The target is a phage tail protein from Nostocales, possibly a single domain of it: MKPIRQGDVILLPVQQVEGQKIPHLTLAEGEVTGHKHRITEGNAELYEKDSTLYLRVFSESALLAHEEHKAISIPQGDWMVKIQREYEPEGWRYVAD

The starting antibody Fv, with heavy and light chains each numbered sequentially: VH: EVQLVESGGGLVQPGGSLRLSCAASGFTIRDYGIHWVRQAPGKGLEWVAKIWIGNDEKYYADSVKGRFTISADTSKNTAYLQMNSLRAEDTAVYYCSRLDLGLASLALAYWGQGTLVTVSS VL: DIQMTQSPSSLSASVGDRVTITCRASQDIDDDLAWYQQKPGKAPKLLIYSDDKLASGVPSRFSGSRSGTDFTLTISSLQPEDFATYYCQQANPDPPTTFGQGTKVEIK

Co-folded model of the target and the binder:
Amino acid sequence: MKPIRQGDVILLPVQQVEGQKIPHLTLAEGEVTGHKHRITEGNAELYEKDSTLYLRVFSESALLAHEEHKAISIPQGDWMVKIQREYEPEGWRYVAD
Amino acid sequence: EVQLVESGGGLVQPGGSLRLSCAASGFTIRDYGIHWVRQAPGKGLEWVAKIWIGNDEKYYADSVKGRFTISADTSKNTAYLQMNSLRAEDTAVYYCSRLDLGLASLALAYWGQGTLVTVSS
Amino acid sequence: DIQMTQSPSSLSASVGDRVTITCRASQDIDDDLAWYQQKPGKAPKLLIYSDDKLASGVPSRFSGSRSGTDFTLTISSLQPEDFATYYCQQANPDPPTTFGQGTKVEIK
């Protein structure tokens, strides 16, 4: 399965999620706008370990939405969340807890 | 096969209450948001409410806030719309609907056939 | 809330005619626009999502297009089964979603 992208958010397929479940489904939030990459449909859980987010999708798919990007469908499975900004690769920010 | 079947409509006096049901088959309602959309006789479509069961998020149109409550029972694979303090303007055919996540769109791909609610003295 | 202004409210056409229906959003909604067909006594049926993508089983005579906040549904050659009311809907990720007021297509 190939990586999936919405803007700066990248989902990488993994064999399993790691860390502790967190009580929300926001993958990233814009530092200036407050706009969110957020799961808005489906059955999924978000996990966090060492500042890295993992998404588990239990349903056939889940819908990842953002105010400024087209919604995308995330297949069932386990994913690691990466955020890659054009000029600041280490400026990635996950939304933990 | 995906199916949605509404029930519970009928004639009710103003100020009364009704509970509508949306029985789902061919999918698990925990996995999808369920919408209610209504259509007054001879009028257009009006979105009413949404429940995203997996995260227990509920949304309402301003016209029904405080009077209508959306809910679901996953063991019965059924969503509900509890309608209180009914008014004449609530008279409509009520549809339940769901999106198709494969389209990566919030367009409503599946619809029931509707149930008529008439609010009249 | 985003208002969807649909025009015309009704039209009369003959089988074989090219029919266009327009819908204007009160603000930028990107391509988050759907079109529905509704026949008397029936539930709406999704025709087009993401402003120009045909839903499964929808004939190719239906097409959608966008120019800024103006959206158009086109039926290239009207068929007898196309006499219906058509609705646009802004399908933005956040509620409330809103519908246009509808366009009734009648046989001339």

Every structure here, and every conclusion about binding, comes from computation rather than measurement.

## Round 1: light 31

Once light p.Asp31Asn is made, the binder is predicted to grip the target more loosely than the starting design does. Asp31, in CDR-L1, forms a salt bridge with target Lys70. Asparagine keeps the size but drops the charge, which probably explains the loss, though the variant cannot be placed reliably on the target.

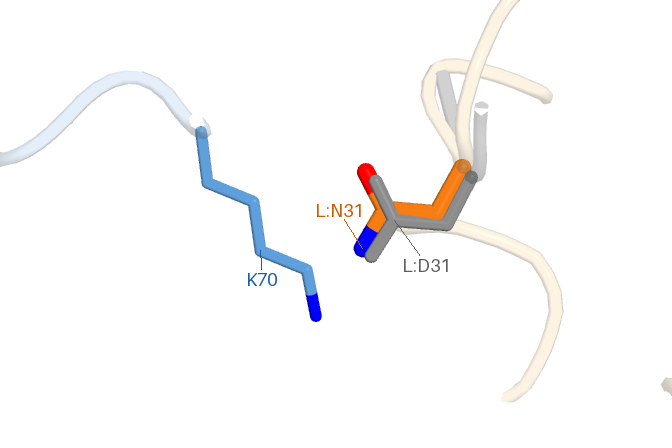
Light p.Asp31Asn overlaid on the earlier pose beside Lys70, with the old side chain gray, the new one orange and target residues blue. The close-ups each come from a single predicted structure, whose polar contacts are dashed; some don't hold up in repeat predictions, and the text doesn't count them.

## Round 2: heavy 31 and 106

Assuming the binder acquires heavy p.Asp31Asn + p.Leu106Val, the modelled complex is less stable. Heavy Asp31, in CDR-H1, hydrogen-bonds backbone to backbone with target Gly42 and rests against Ser59, while Leu106 in CDR-H3 meets target Leu63. A shorter valine might not reach that leucine, but the new pose is uncertain and either swap could be responsible.

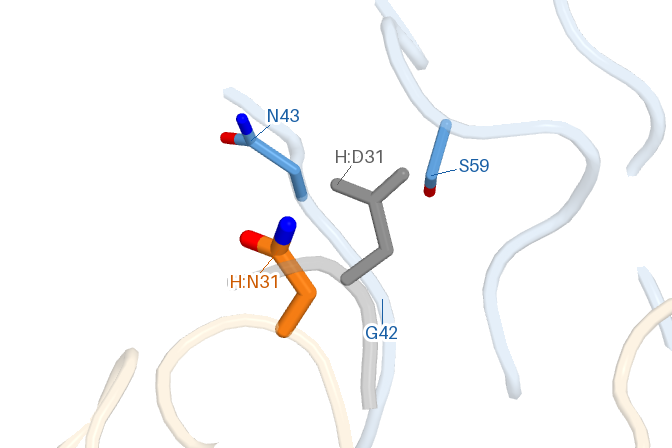
Heavy p.Asp31Asn with target Gly42, Asn43 and Ser59.

## Round 3: heavy 31 and 99

Heavy p.Asp31Glu + p.Leu99Tyr seems to hurt predicted binding. Glutamate lengthens the side chain beside the target's Gly42 loop, and tyrosine puts a ring where CDR-H3 Leu99 lies against target Glu41. Crowding is plausible at either site, but no dependable pose emerges to show it. The starting design remains the running best.

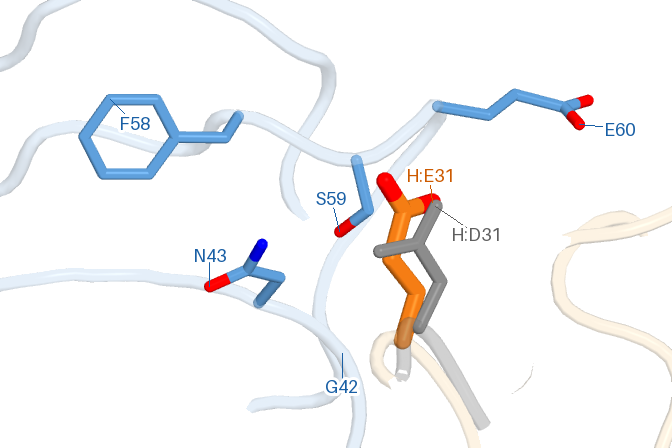
Heavy p.Asp31Glu overlaid on the earlier pose near target Gly42, Asn43, Ser59 and Glu60.

## Round 4: heavy 102 and light 93

Carrying heavy p.Gly102Arg + light p.Pro93Ala, the binder forms a predicted interaction stronger than that of the running best. Gly102 in CDR-H3 only grazes target Ser73, whereas arginine reaches Glu60, a good match in charge. In CDR-L3, Ala93 gives up the proline's contact with target Ala65, and neighboring Asp94 no longer sits near the like-charged target Glu67. Either effect on the electrostatics could help, and both swaps are carried forward.

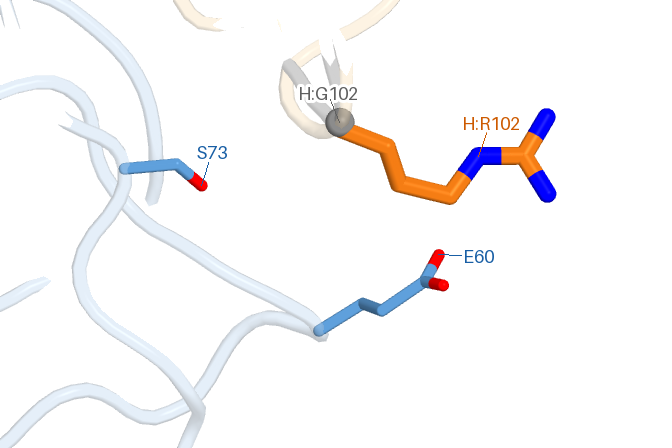
Heavy p.Gly102Arg with target Glu60 and Ser73.

## Round 5: heavy 54, 57 and 99

Computationally, the binder carrying heavy p.Gly54Phe + p.Glu57Arg + p.Leu99Glu compares very unfavorably with the running best. In CDR-H2, a large ring replaces a glycine that brushes target Leu25 and Gly42, and arginine replaces the salt-bridge partner of target Arg38. Glu99 would meanwhile face target Glu41. Like-charge repulsion is a reasonable suspect, though the pose is unresolved and the swaps are confounded.

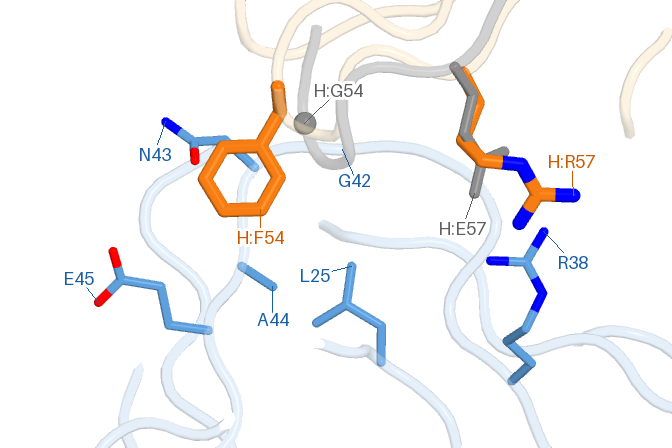
Heavy p.Gly54Phe + p.Glu57Arg overlaid on the earlier pose near target Leu25, Arg38, Gly42 and Asn43.

## Round 6: light 32

Once light p.Asp32Gln is made, the binder is expected to hold the target about as tightly as the running best does. Asp32 in CDR-L1 also pairs with target Lys70, and glutamine makes no lasting contact. This salt bridge looks dispensable, perhaps because light Asp31 still offers the lysine a negative charge. The swap is not kept.

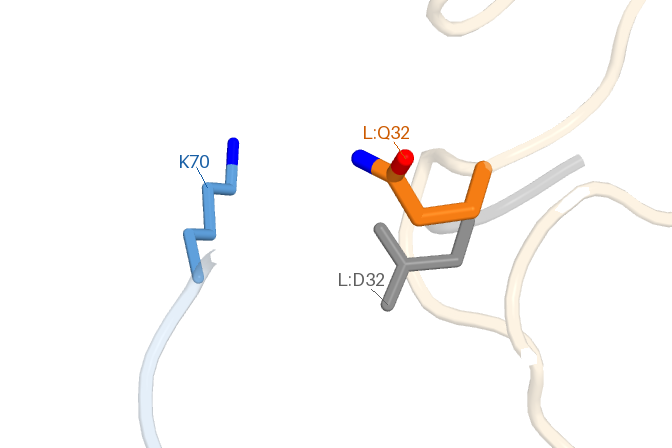
Light p.Asp32Gln with target Lys70.

## Round 7: heavy 57, 58 and 102

Assuming the binder acquires heavy p.Glu57Tyr + p.Lys58Ala + p.Arg102Glu, the predicted complex is much less stable. Tyrosine cannot make Glu57's salt bridge with target Arg38, and Glu102 would set an acid beside target Glu60. Lys58 has no regular target contact to lose. The charge changes at 57 and 102 seem the likelier causes, but there is no trustworthy pose to check.

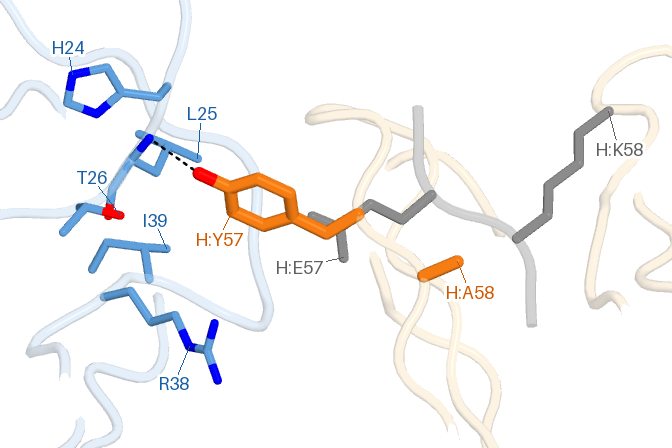
Heavy p.Glu57Tyr + p.Lys58Ala near target Leu25, Arg38 and Ile39.

## Round 8: heavy 30

Heavy p.Arg30Tyr seems to hurt predicted binding badly. Arg30, in CDR-H1, leans on target Asn43, and with tyrosine the binder has no well-defined placement. A rigid ring may fit this loop less well than a flexible, charged chain, although so modest a contact hardly explains so large a drop.

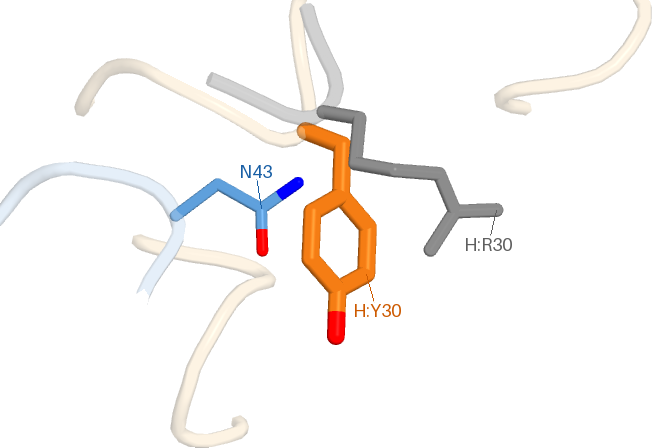
Heavy p.Arg30Tyr with target Asn43.

## Round 9: heavy 54 and 101

Carrying heavy p.Gly54Val + p.Leu101Pro, the binder is predicted to interact more strongly than the running best. Valine reaches target Asn43, where glycine only skimmed Leu25 and Gly42. In CDR-H3, Pro101 trades the leucine's contact with target Glu41 for Ala62, keeping Ser61 and the backbone hydrogen bond to Ser73.

New backbone hydrogen bonds also join heavy Asp31 to target Asn43 and heavy Arg102 to target Ser61. Proline may steady the loop while valine fills a gap. Their shares cannot be separated, and both are kept.

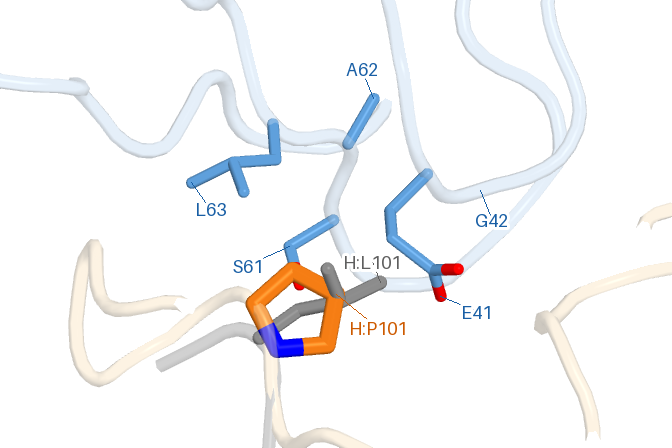
Heavy p.Leu101Pro with target Glu41, Ser61, Ala62 and Leu63.

## Round 10: heavy 108

Computationally, the binder carrying heavy p.Leu108Phe binds comparably to the running best. Neither side chain at this CDR-H3 position engages the target, so the extra hydrophobic surface presumably has nothing to bury against. Heavy Asp31 loses its backbone bond to target Gly42 at no evident cost. Leucine stays.

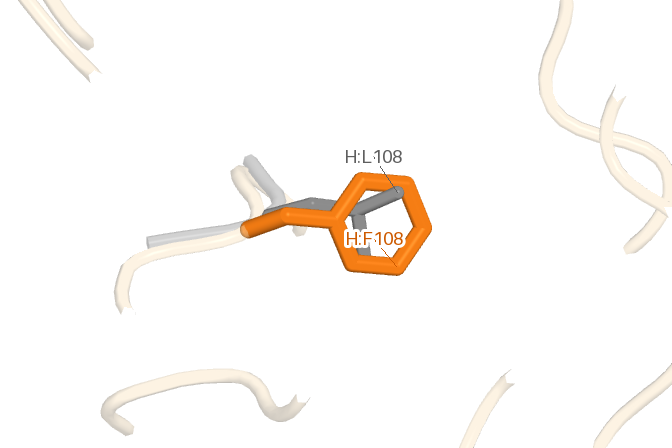
Heavy p.Leu108Phe, with no target residue near enough to draw.

## Round 11: heavy 106

Once heavy p.Leu106His is made, the modelled binder grips the target more tightly than the running best does. Histidine preserves the leucine's packing against target Leu63 and adds a hydrogen bond to Thr40. A ring with polar nitrogens seems well suited to a spot where hydrophobic and hydroxyl side chains meet.

Elsewhere, heavy Lys50 bonds to the Thr40 backbone, heavy Pro101 reaches Leu63, and light Ser50 bonds to target Lys70. The gain belongs to this one swap, which joins the running best.

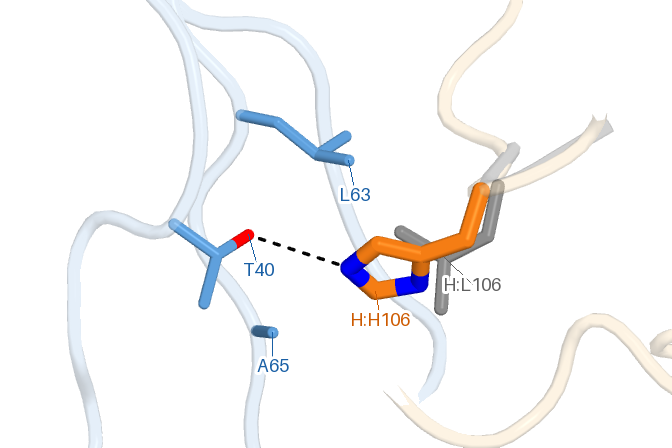
Heavy p.Leu106His with target Thr40, Leu63 and Ala65.

## Round 12: heavy 54 and 102

Assuming the binder acquires heavy p.Val54Gly + p.Arg102Gly, the computed complex is less stable. Restoring these glycines removes Val54's contact with target Asn43 and Arg102's packing and salt bridge with Glu60, though the backbone bond to Ser61 survives. The bonds from heavy Asp31 to the Asn43 backbone and from heavy Lys50 to the Thr40 backbone also go. At least one of the removed side chains evidently contributes, and both stay.

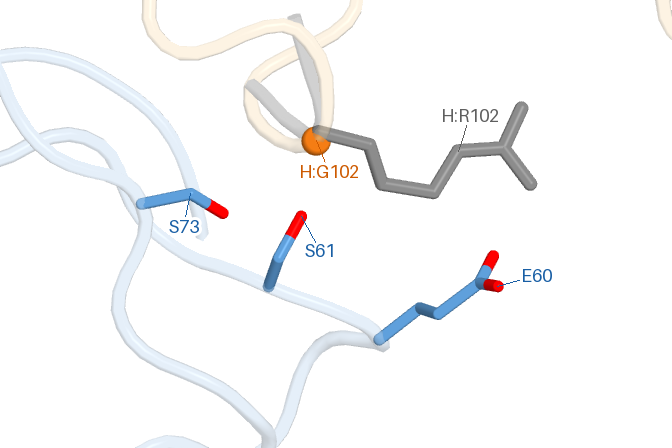
Heavy p.Arg102Gly with target Glu60, Ser61 and Ser73.

## Round 13: light 32

Light p.Asp32Glu seems not to matter for predicted binding. The longer acid exchanges the salt bridge with target Lys70 for a hydrogen bond to the Ala71 backbone, and light Asp94 is no longer close to the like-charged target Glu41. As with glutamine, the position looks tolerant. The running best is unchanged.

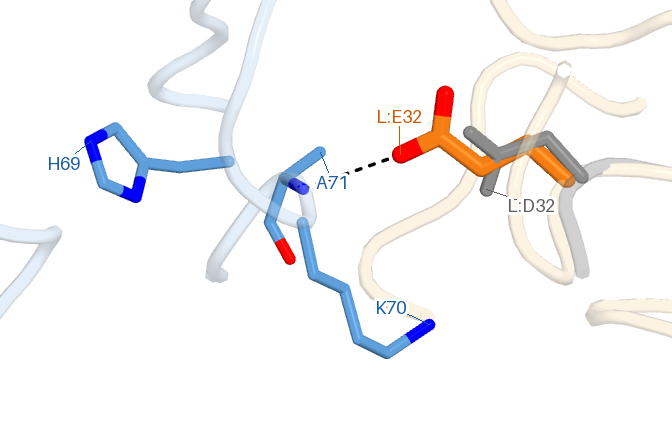
Light p.Asp32Glu with target His69, Lys70 and Ala71.

## Round 14: light 55

Carrying light p.Ala55Gln, the binder forms a predicted interaction that matches that of the running best. This CDR-L2 position makes no persistent target contact before or after, so the added amide probably finds no partner there. The swap is not adopted.

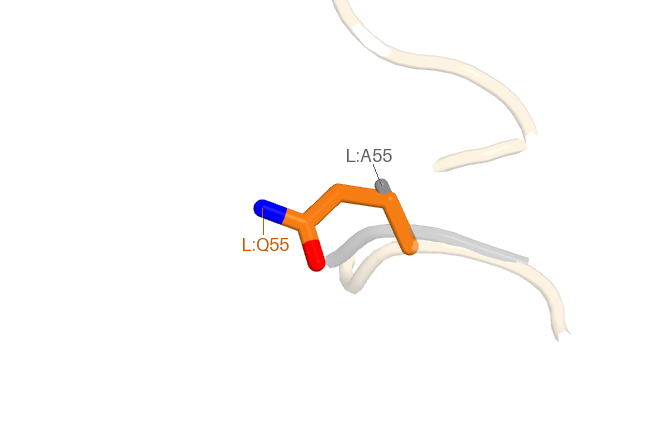
Light p.Ala55Gln, with no target residue in drawing range.

## Round 15: heavy 30, 55 and 105

Computationally, the binder carrying heavy p.Arg30Glu + p.Asn55Trp + p.Ser105Gly binds far less favorably than the running best. Glu30 loses the arginine's by now faint touch on target Asn43. Trp55 in CDR-H2 extends the asparagine's contact with target Leu25 to Pro23 and His24, while Gly105 in CDR-H3 grazes Leu63, as serine did, and also Ala71.

However, heavy Val54 leaves target Asn43, heavy Ala104 leaves Ile72, and heavy Lys50 loses its bond to Thr40. The tryptophan may displace its neighbors, or glycine may loosen CDR-H3, but no swap is isolated.

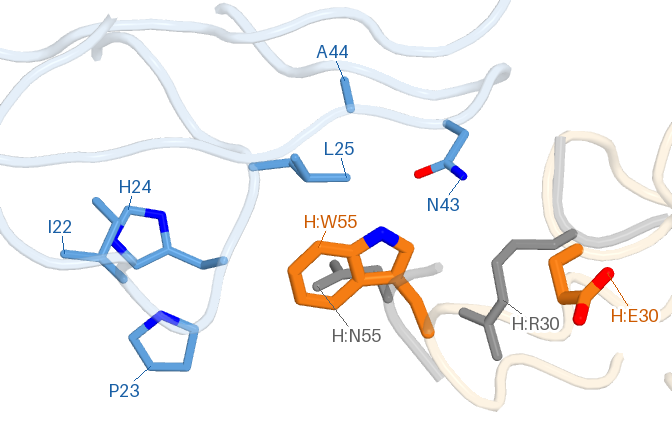
Heavy p.Asn55Trp + p.Arg30Glu with target Pro23, His24, Leu25 and Asn43.

## Round 16: heavy 29, light 32 and 55

Once heavy p.Ile29Val + light p.Asp32Glu + light p.Ala55Gln are made, the binder is predicted to grip more tightly than the running best does. None of the new residues holds a steady target contact, and light 32 gives up its salt bridge with Lys70. Target Arg38 switches partners from heavy Glu57 to light Asp94, while heavy Lys50 and Arg102 lose their hydrogen bonds to Thr40 and Ser61.

These contacts do not readily explain the gain. Each light swap was neutral alone and Val29, in CDR-H1, is untested alone, so either it or the combination may subtly adjust the loops. All are kept.

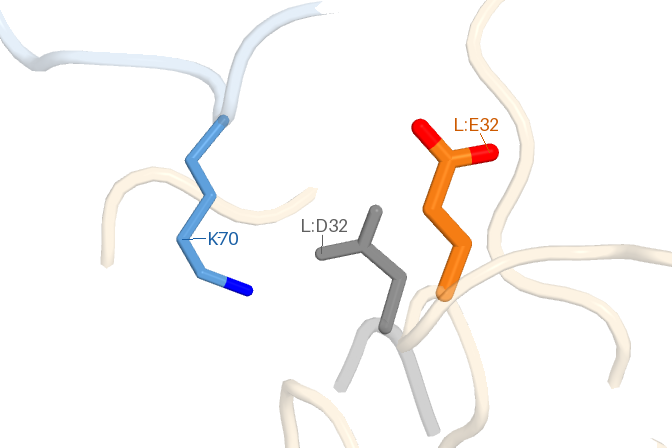
Light p.Asp32Glu with target Lys70.

## The resulting design

The best design overall comes from round 16: VH: EVQLVESGGGLVQPGGSLRLSCAASGFTVRDYGIHWVRQAPGKGLEWVAKIWIVNDEKYYADSVKGRFTISADTSKNTAYLQMNSLRAEDTAVYYCSRLDPRLASHALAYWGQGTLVTVSS VL: DIQMTQSPSSLSASVGDRVTITCRASQDIDDELAWYQQKPGKAPKLLIYSDDKLQSGVPSRFSGSRSGTDFTLTISSLQPEDFATYYCQQANADPPTTFGQGTKVEIK

It carries heavy p.Ile29Val + p.Gly54Val + p.Leu101Pro + p.Gly102Arg + p.Leu106His and light p.Asp32Glu + p.Ala55Gln + p.Pro93Ala. Its interface is confidently modelled, and its predicted binding is far better than at the start.

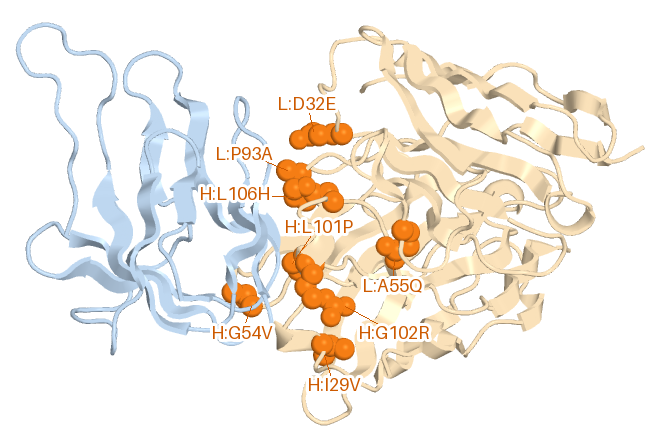
The whole final complex, with the target pale blue, the binder pale orange and the changed side chains as orange spheres.

## What the target wants

The predictions favor a binder centered on the target's Arg38 to Glu41 strand and the loop after it. Heavy Trp52 lies along this stretch and Leu25, while Gly33, Lys50 and Leu99 surround Glu41 with a backbone bond, a positive charge and aliphatic packing. This core persists throughout the improvements, though most of it is never varied. Heavy Asp31, Tyr32 and a compact Val54 cover the Gly42 and Asn43 loop.

In CDR-H3, the models favor histidine at 106, which serves both target Thr40 and Leu63, along with proline at 101 against Ser61 and Ala62 and a small Ala104 on Ile72. Around the edge they favor complementary charges: heavy Arg102 for target Glu60, light Asp31 for Lys70, and an acid for Arg38, whether heavy Glu57 or light Asp94. Light 32, light 55 and heavy 108 tolerate the swaps tried.

The clearest things to avoid are neutralizing light Asp31 and putting tyrosine at heavy 30. Like charges facing target Arg38, Glu41 or Glu60, and bulky aromatics at heavy 54, 55, 57 or 99, also accompany weaker predicted binding, though only in combination with other swaps.